# Substitutions in a minibinder against a bacterial HEPN domain-containing protein

A tryptophan near the N terminus marked the binding site on the target, a bacterial HEPN domain-containing protein. The site also included a glycine-rich loop carrying a leucine and a proline, and a C-terminal helix and tail that mixed leucines with charged residues.

Target sequence: MTWARGRDEVQRLIDDGEVEIVEASTDVVDRLLRDAEAHVRLASLGLDDDPTGALQLSYDAARKASAALLAVQGLRATTRGEHIAVIDAVRAQFNDRGGLPVFGQINRLRRRRNDTEYPSLTTPGVTTDEATQALGIAREVIDGAKKLLDTGRLDEFT

Starting minibinder, 63 residues: MDYEAAYLDLSPSDQAQFMELLEIKANGGSSGEYSKEDVELYLEYYDLKLKSIAEAQEARRRQ

Modelled complex:
Amino acid sequence: MTWARGRDEVQRLIDDGEVEIVEASTDVVDRLLRDAEAHVRLASLGLDDDPTGALQLSYDAARKASAALLAVQGLRATTRGEHIAVIDAVRAQFNDRGGLPVFGQINRLRRRRNDTEYPSLTTPGVTTDEATQALGIAREVIDGAKKLLDTGRLDEFT
Amino acid sequence: MDYEAAYLDLSPSDQAQFMELLEIKANGGSSGEYSKEDVELYLEYYDLKLKSIAEAQEARRRQ
């Protein structure tokens, strides 16, 4: 592996049982990206009628594109790590200190999606404008993941 | 292809990072924040992104 950024944080996630080493698989990468693109298509169709649902699908798309970056490296979040381990590993490798801006909005999107799962009377509803921004973030994350994968520079972690 | 028009379609953050990376490459290839490997990976990433944008712009002109 020539890419060393975030290695210590990823190793800590592995040691904590939140990320595991698996066989790298291009079939898994392709499946995750296909699913992410399908989520974006559905989110776009439902944007006005169900902006909360569109935001949730946008987050799932961004997470799956992020998971594809891990899958090419032979990495996968465990049940213990859940969604946050995927996001933390991608941020450590590609967004922390001089990382790519495209990955900088995912954690904000995750937190907003979490609010929509456990609403309270004081939690603002999702507007169409907010859902549109979330969809834009998801599209950019998918595109960024594809471009990183297309560089051919993401080797297995070890 | 016209990569100037593609550059203008990048977000402001992407524009700033791309220009910073080009400057770093011209001045030794690394900095305190960007290893040589970072600069190489990210410049290739931006090359692919700009190429994709330029192709989309060309397709629109043919309509």

All structures were predicted and all changes in binding were estimated from them by computation, with nothing measured.

Binder helix 2 met the target loop around Leu100 and Pro101, while binder helix 3 reached target Trp3 and the stretch from Asp143 to Arg153. Each mutant was made from the template, meaning the best design at that point. Throughout, substituted residues belong to the binder and their contact partners to the target.

1. Lys49Ala removed a helix 3 lysine that formed a salt bridge with target Asp143. The substitution was expected to reduce affinity sharply. No reliable complex was predicted, possibly because alanine could not pair with the aspartate.

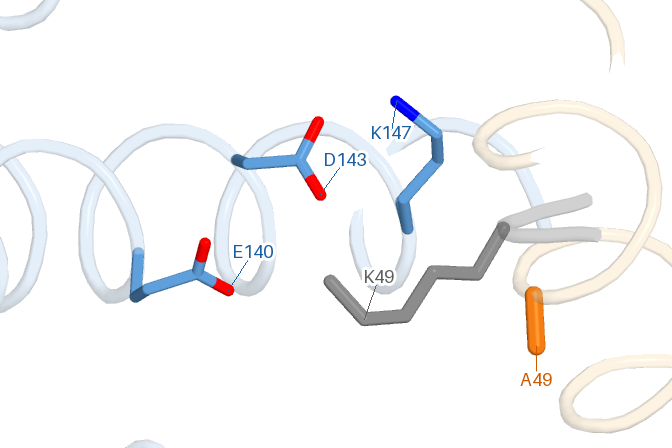
Lys49Ala is overlaid on the template pose near Glu140, Asp143 and Lys147, with the old side chain gray, the new one orange and target residues blue. These views use one predicted model apiece and draw its polar contacts as dashes; the text follows the consensus of the predictions, so the two can differ.

2. Gln17His + Tyr45Ile altered both contacting helices. Gln17 had hydrogen-bonded to the Gly99 backbone and touched Leu100 and Pro101, while Tyr45 had rested against Leu100, Gly144, Lys147 and Leu148. A large reduction in affinity was expected. The binder's placement was uncertain, and the two effects could not be separated.

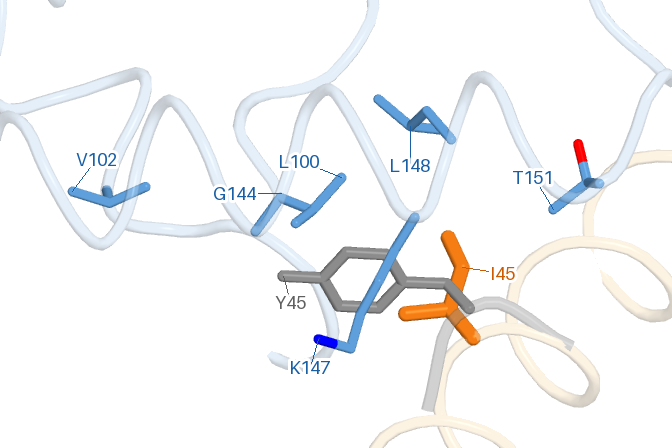
Tyr45Ile is shown with target Leu100, Gly144, Lys147 and Leu148.

3. Glu33His changed a loop residue whose backbone hydrogen-bonded to target Arg5. This mutant was expected to reduce affinity greatly. It gave no dependable binding geometry, and the original contact did not explain why, since histidine offers the same backbone.

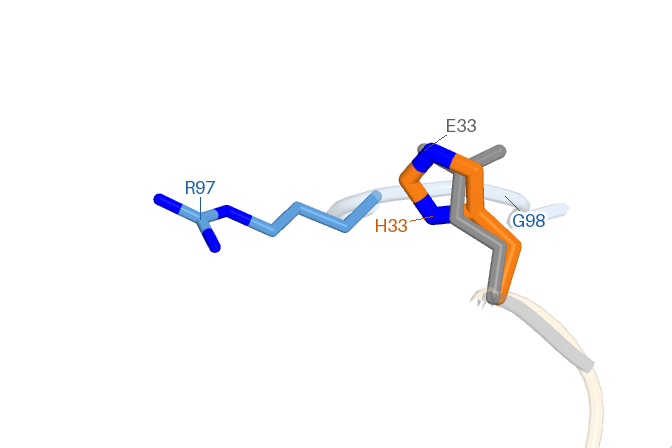
Glu33His is overlaid on the template pose beside target Arg97 and Gly98.

4. Glu44Tyr + Leu48Asp replaced two helix 3 residues. Glu44 had touched Thr151 and paired with Arg153, and Leu48 had lain against Lys147, Asp150 and Thr151. Expected affinity fell steeply, and the interface was unresolved. Losing a salt bridge or placing a carboxylate near target Asp150 could each have contributed.

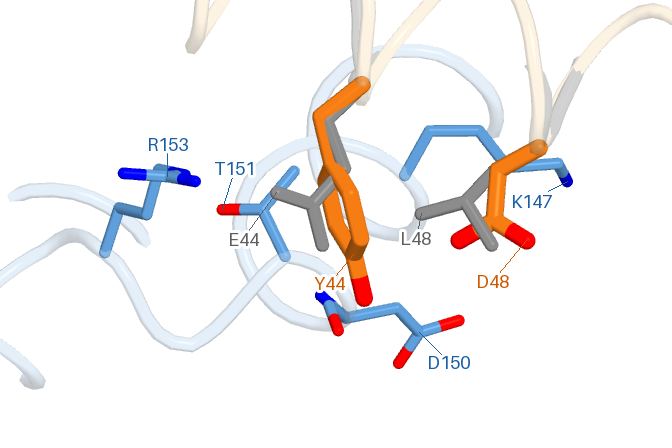
Glu44Tyr + Leu48Asp is placed on the template pose with target Lys147, Asp150, Thr151 and Arg153.

5. Glu33Lys + Tyr42Gln reversed the loop charge beside target Arg5 and removed a helix 3 ring that contacted Trp3, Gly99 and Leu100. Together they were expected to reduce affinity severely. No trustworthy arrangement emerged. Lysine may have been repelled by the arginine, or glutamine may have covered the nonpolar surface poorly.

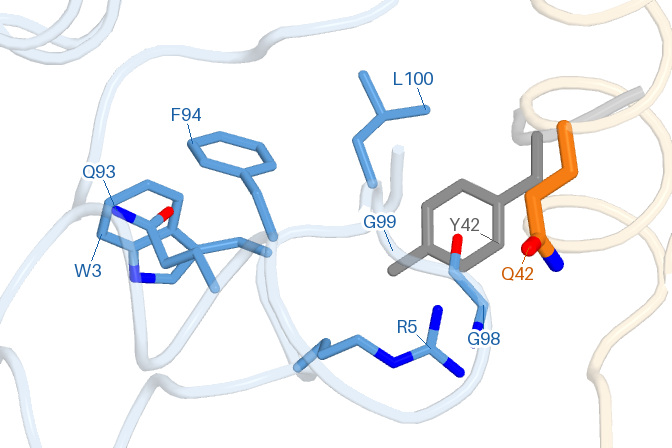
Tyr42Gln appears with target Trp3, Arg5, Gly99 and Leu100.

6. Tyr42Met + Tyr45Ile exchanged both tyrosines resting on target Leu100 for nonaromatic, hydrophobic residues. Much lower affinity was predicted, with no settled binding mode. Hydrophobicity alone seemed unable to replace at least one of the rings.

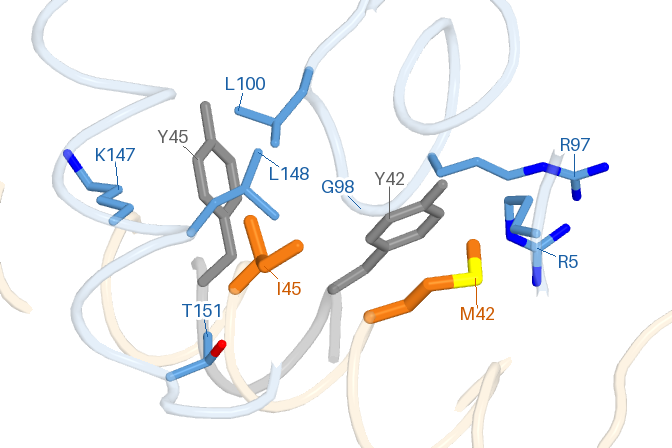
Tyr42Met + Tyr45Ile is shown with target Arg5, Leu100, Lys147 and Leu148.

7. Tyr45Leu + Tyr46Ala replaced the tyrosine spanning the target's loop and helix, along with its neighbor, which only grazed Leu100 and Pro101. The pair was expected to reduce affinity strongly. The binder could not be placed reliably. Leucine perhaps lacked the ring's reach, although Tyr46 may also have mattered.

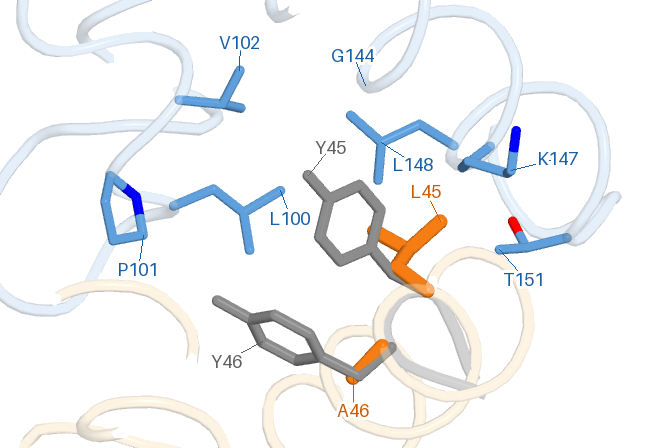
Tyr45Leu + Tyr46Ala is overlaid on the template pose near target Leu100, Pro101, Lys147 and Leu148.

8. Gln17Glu + Leu41Ala changed the amide bonded to target Gly99 and shortened a helix 3 leucine that touched Trp3, Leu148, Thr151 and Arg153. A major loss of affinity was expected. The new contacts were uncertain, but a lost hydrogen-bond donor and an unfilled hydrophobic space were both plausible causes.

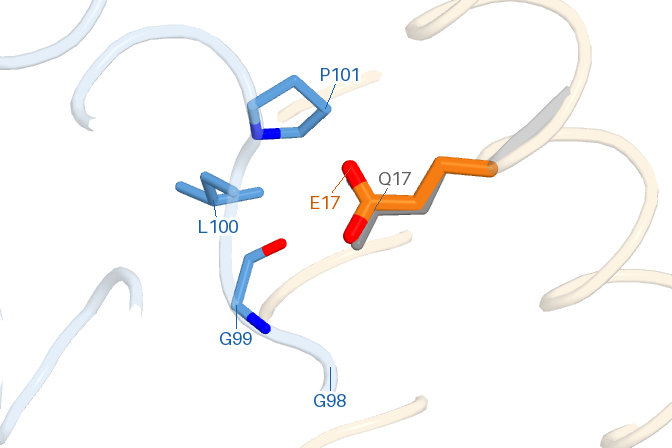
Gln17Glu is placed on the template pose beside target Gly98 through Pro101.

9. Lys49Arg kept the positive charge that paired with target Asp143. It was expected to reduce affinity sharply, and no credible complex resulted. Taken with Lys49Ala, this suggested that the position depended on lysine's shape and that charge alone was insufficient.

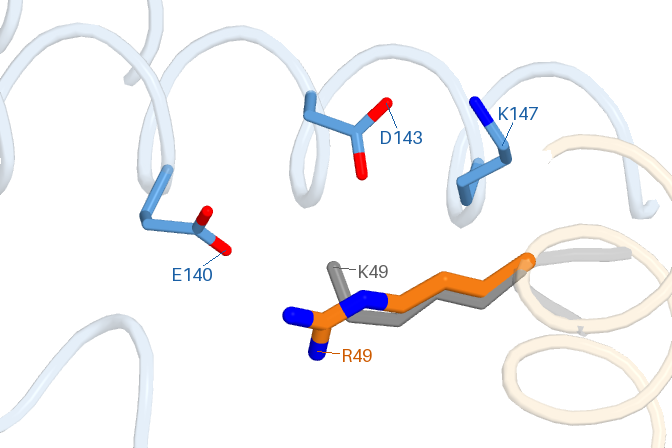
Lys49Arg is overlaid on the template pose with target Glu140, Asp143 and Lys147.

10. Ser13Ala + Glu44Asp trimmed a helix 2 serine lying on Pro101 and the glutamate contacting Thr151 and Arg153. The combination was expected to enhance affinity greatly and became the template. Both positions kept their partners, while binder Leu41 gained contact with target Leu154, and binder Tyr46 with target Leu100. Alanine may have suited its helix and the nonpolar proline, or the shorter acid may have allowed a closer fit. Neither substitution was tested alone.

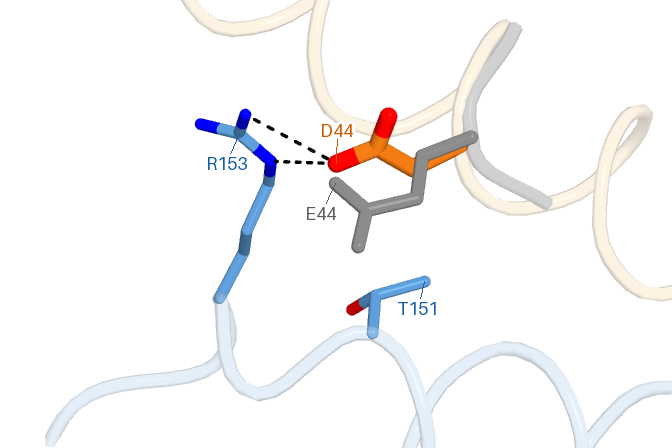
Glu44Asp is shown with target Thr151 and Arg153.

11. Asp44Gln put a longer, neutral amide in place of the acid that touched Thr151 and paired with Arg153. Predicted affinity dropped far below that of the template. The binding geometry was undefined, plausibly because glutamine could not maintain the salt bridge.

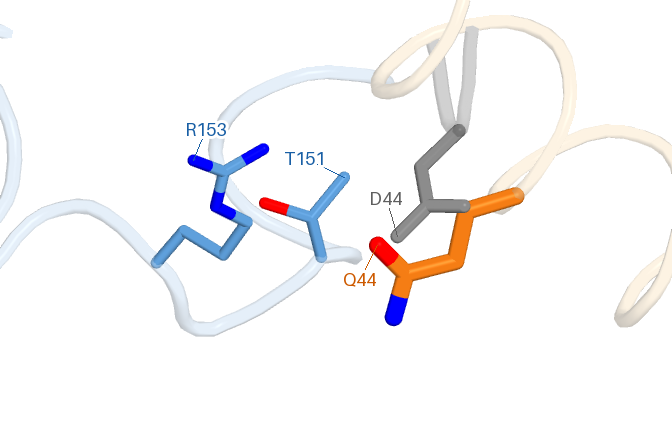
Asp44Gln is shown with target Thr151 and Arg153.

12. Leu48Lys + Lys49Ile added a charge where leucine met Lys147, Asp150 and Thr151, and removed the charge facing Asp143. These substitutions were expected to reduce affinity greatly. No clear interface was obtained. The result matched the earlier losses at position 49, so the cost of Leu48Lys itself remained unknown.

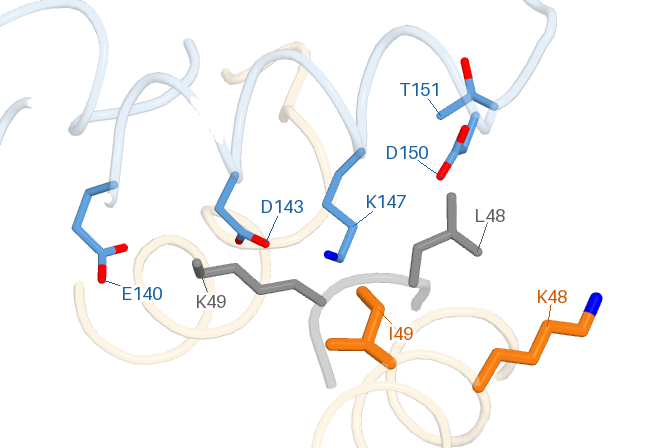
Leu48Lys + Lys49Ile is placed on the template pose near target Asp143, Lys147, Asp150 and Thr151.

13. Asp14Met + Tyr45Val replaced a helix 2 acid that brushed Pro101 and the ring contacting Leu100, Gly144, Lys147 and Leu148. A steep reduction in affinity was expected. Met14 found no consistent partner, and Val45 kept all the tyrosine's partners except Gly144. Binder Tyr42 and Lys49 gained contacts, whereas binder Gln17, Leu41 and Leu48 lost touch with Pro101, Leu154 and Thr151, respectively. Valine was probably too short for this space, though its effect was not isolated.

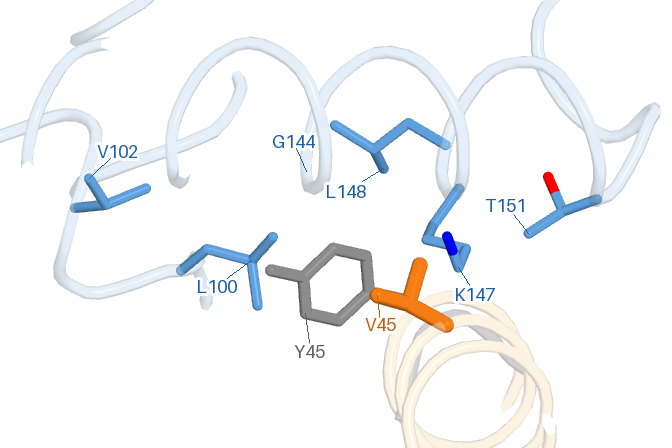
Tyr45Val appears with target Leu100, Gly144, Lys147 and Leu148.

14. Ala13Val + Asp14Leu changed the alanine resting on target Pro101 and the aspartate at its fringe. The mutant was expected to reduce affinity. Leu14 now lay against the proline, but Val13 scarcely reached it, and binder Tyr46 lost its packing against target Leu100. The added bulk may have shifted helix 2 against the loop.

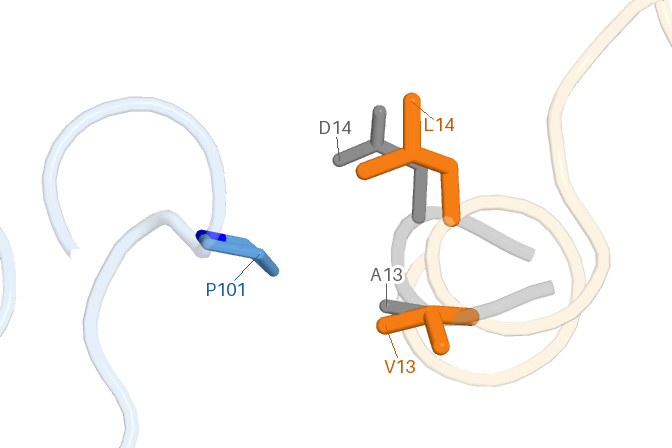
Ala13Val + Asp14Leu is shown beside target Pro101.

15. Gln17Phe put an aromatic ring where glutamine hydrogen-bonded to the Gly99 backbone and touched Pro101. It was expected to enhance affinity and was carried into the template. Phe17 lay against Gly99 and Leu100, and binder Asp14 settled onto Pro101, while binder Tyr34 and Leu41 lost contact with Gly98 and Thr151, respectively. Covering the loop with a flat, nonpolar ring apparently outweighed the lost hydrogen bond.

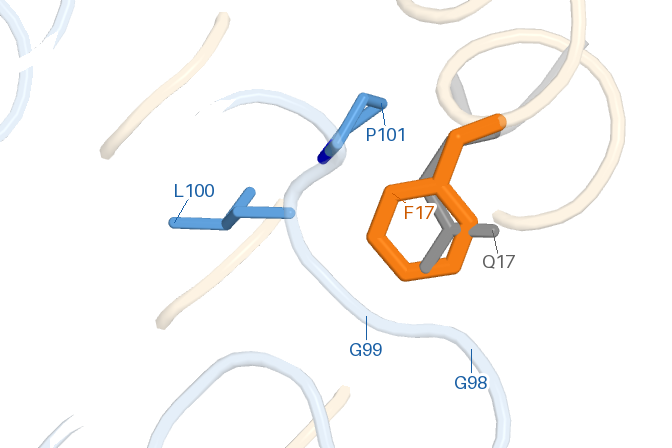
Gln17Phe appears with target Gly98 through Pro101.

16. Tyr45Ala left only a methyl group where the ring had met Leu100, Gly144, Lys147 and Leu148. This was expected to reduce affinity severely, and the binder had no well-defined position. As a single substitution, it supported the inference that losing Tyr45 had also hurt the isoleucine, leucine and valine mutants.

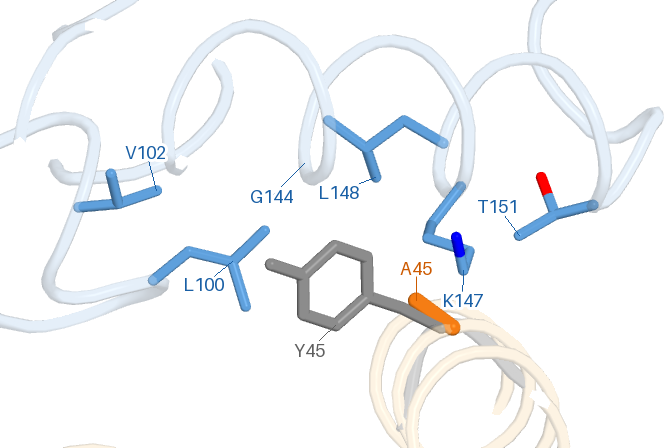
Tyr45Ala is overlaid on the template pose with target Leu100, Gly144, Lys147 and Leu148.

The best design was mutant 15, which carried Ser13Ala + Gln17Phe + Glu44Asp and had much higher predicted affinity than the starting minibinder.

Final sequence: MDYEAAYLDLSPADQAFFMELLEIKANGGSSGEYSKEDVELYLDYYDLKLKSIAEAQEARRRQ

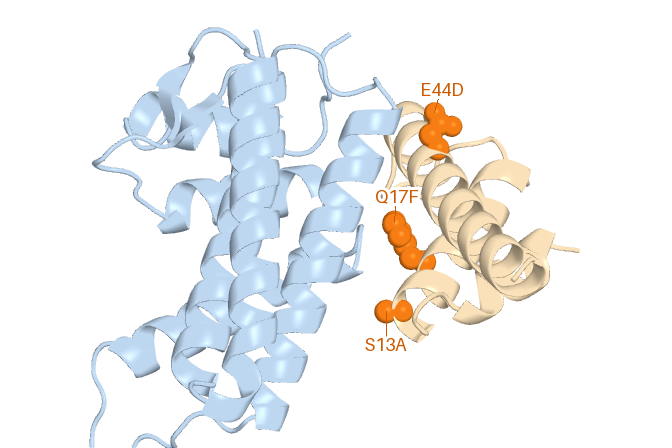
The final complex is shown with the target pale blue, the binder pale orange and the side chains that differ from the start as orange spheres.

Overall, the predictions favored a hydrophobic, aromatic center on binder helix 3. Tyr45 spanned target Leu100 and the helix bearing Gly144 and Leu148. Binder Leu41 and Tyr42 covered target Trp3, and binder Leu48 lay along the target helix, although these three were changed only in double mutants. On binder helix 2, the preferred design set a small alanine at position 13 against target Pro101 and a phenylalanine at 17 over target Gly99 and Leu100.

Around this center, the predictions favored complementary charges: lysine at binder position 49 for target Glu140 and Asp143, and an acid at 44, aspartate in the best design, for target Arg153. Binder Glu33, Asp38 and Glu40 formed further salt bridges with target Arg97, Arg5 and Arg153, respectively. The predictions argued against smaller, nonaromatic residues at 45, a neutral residue at 44, added bulk at 13 and 14 together, and replacing Glu33 or Lys49, the latter even with arginine.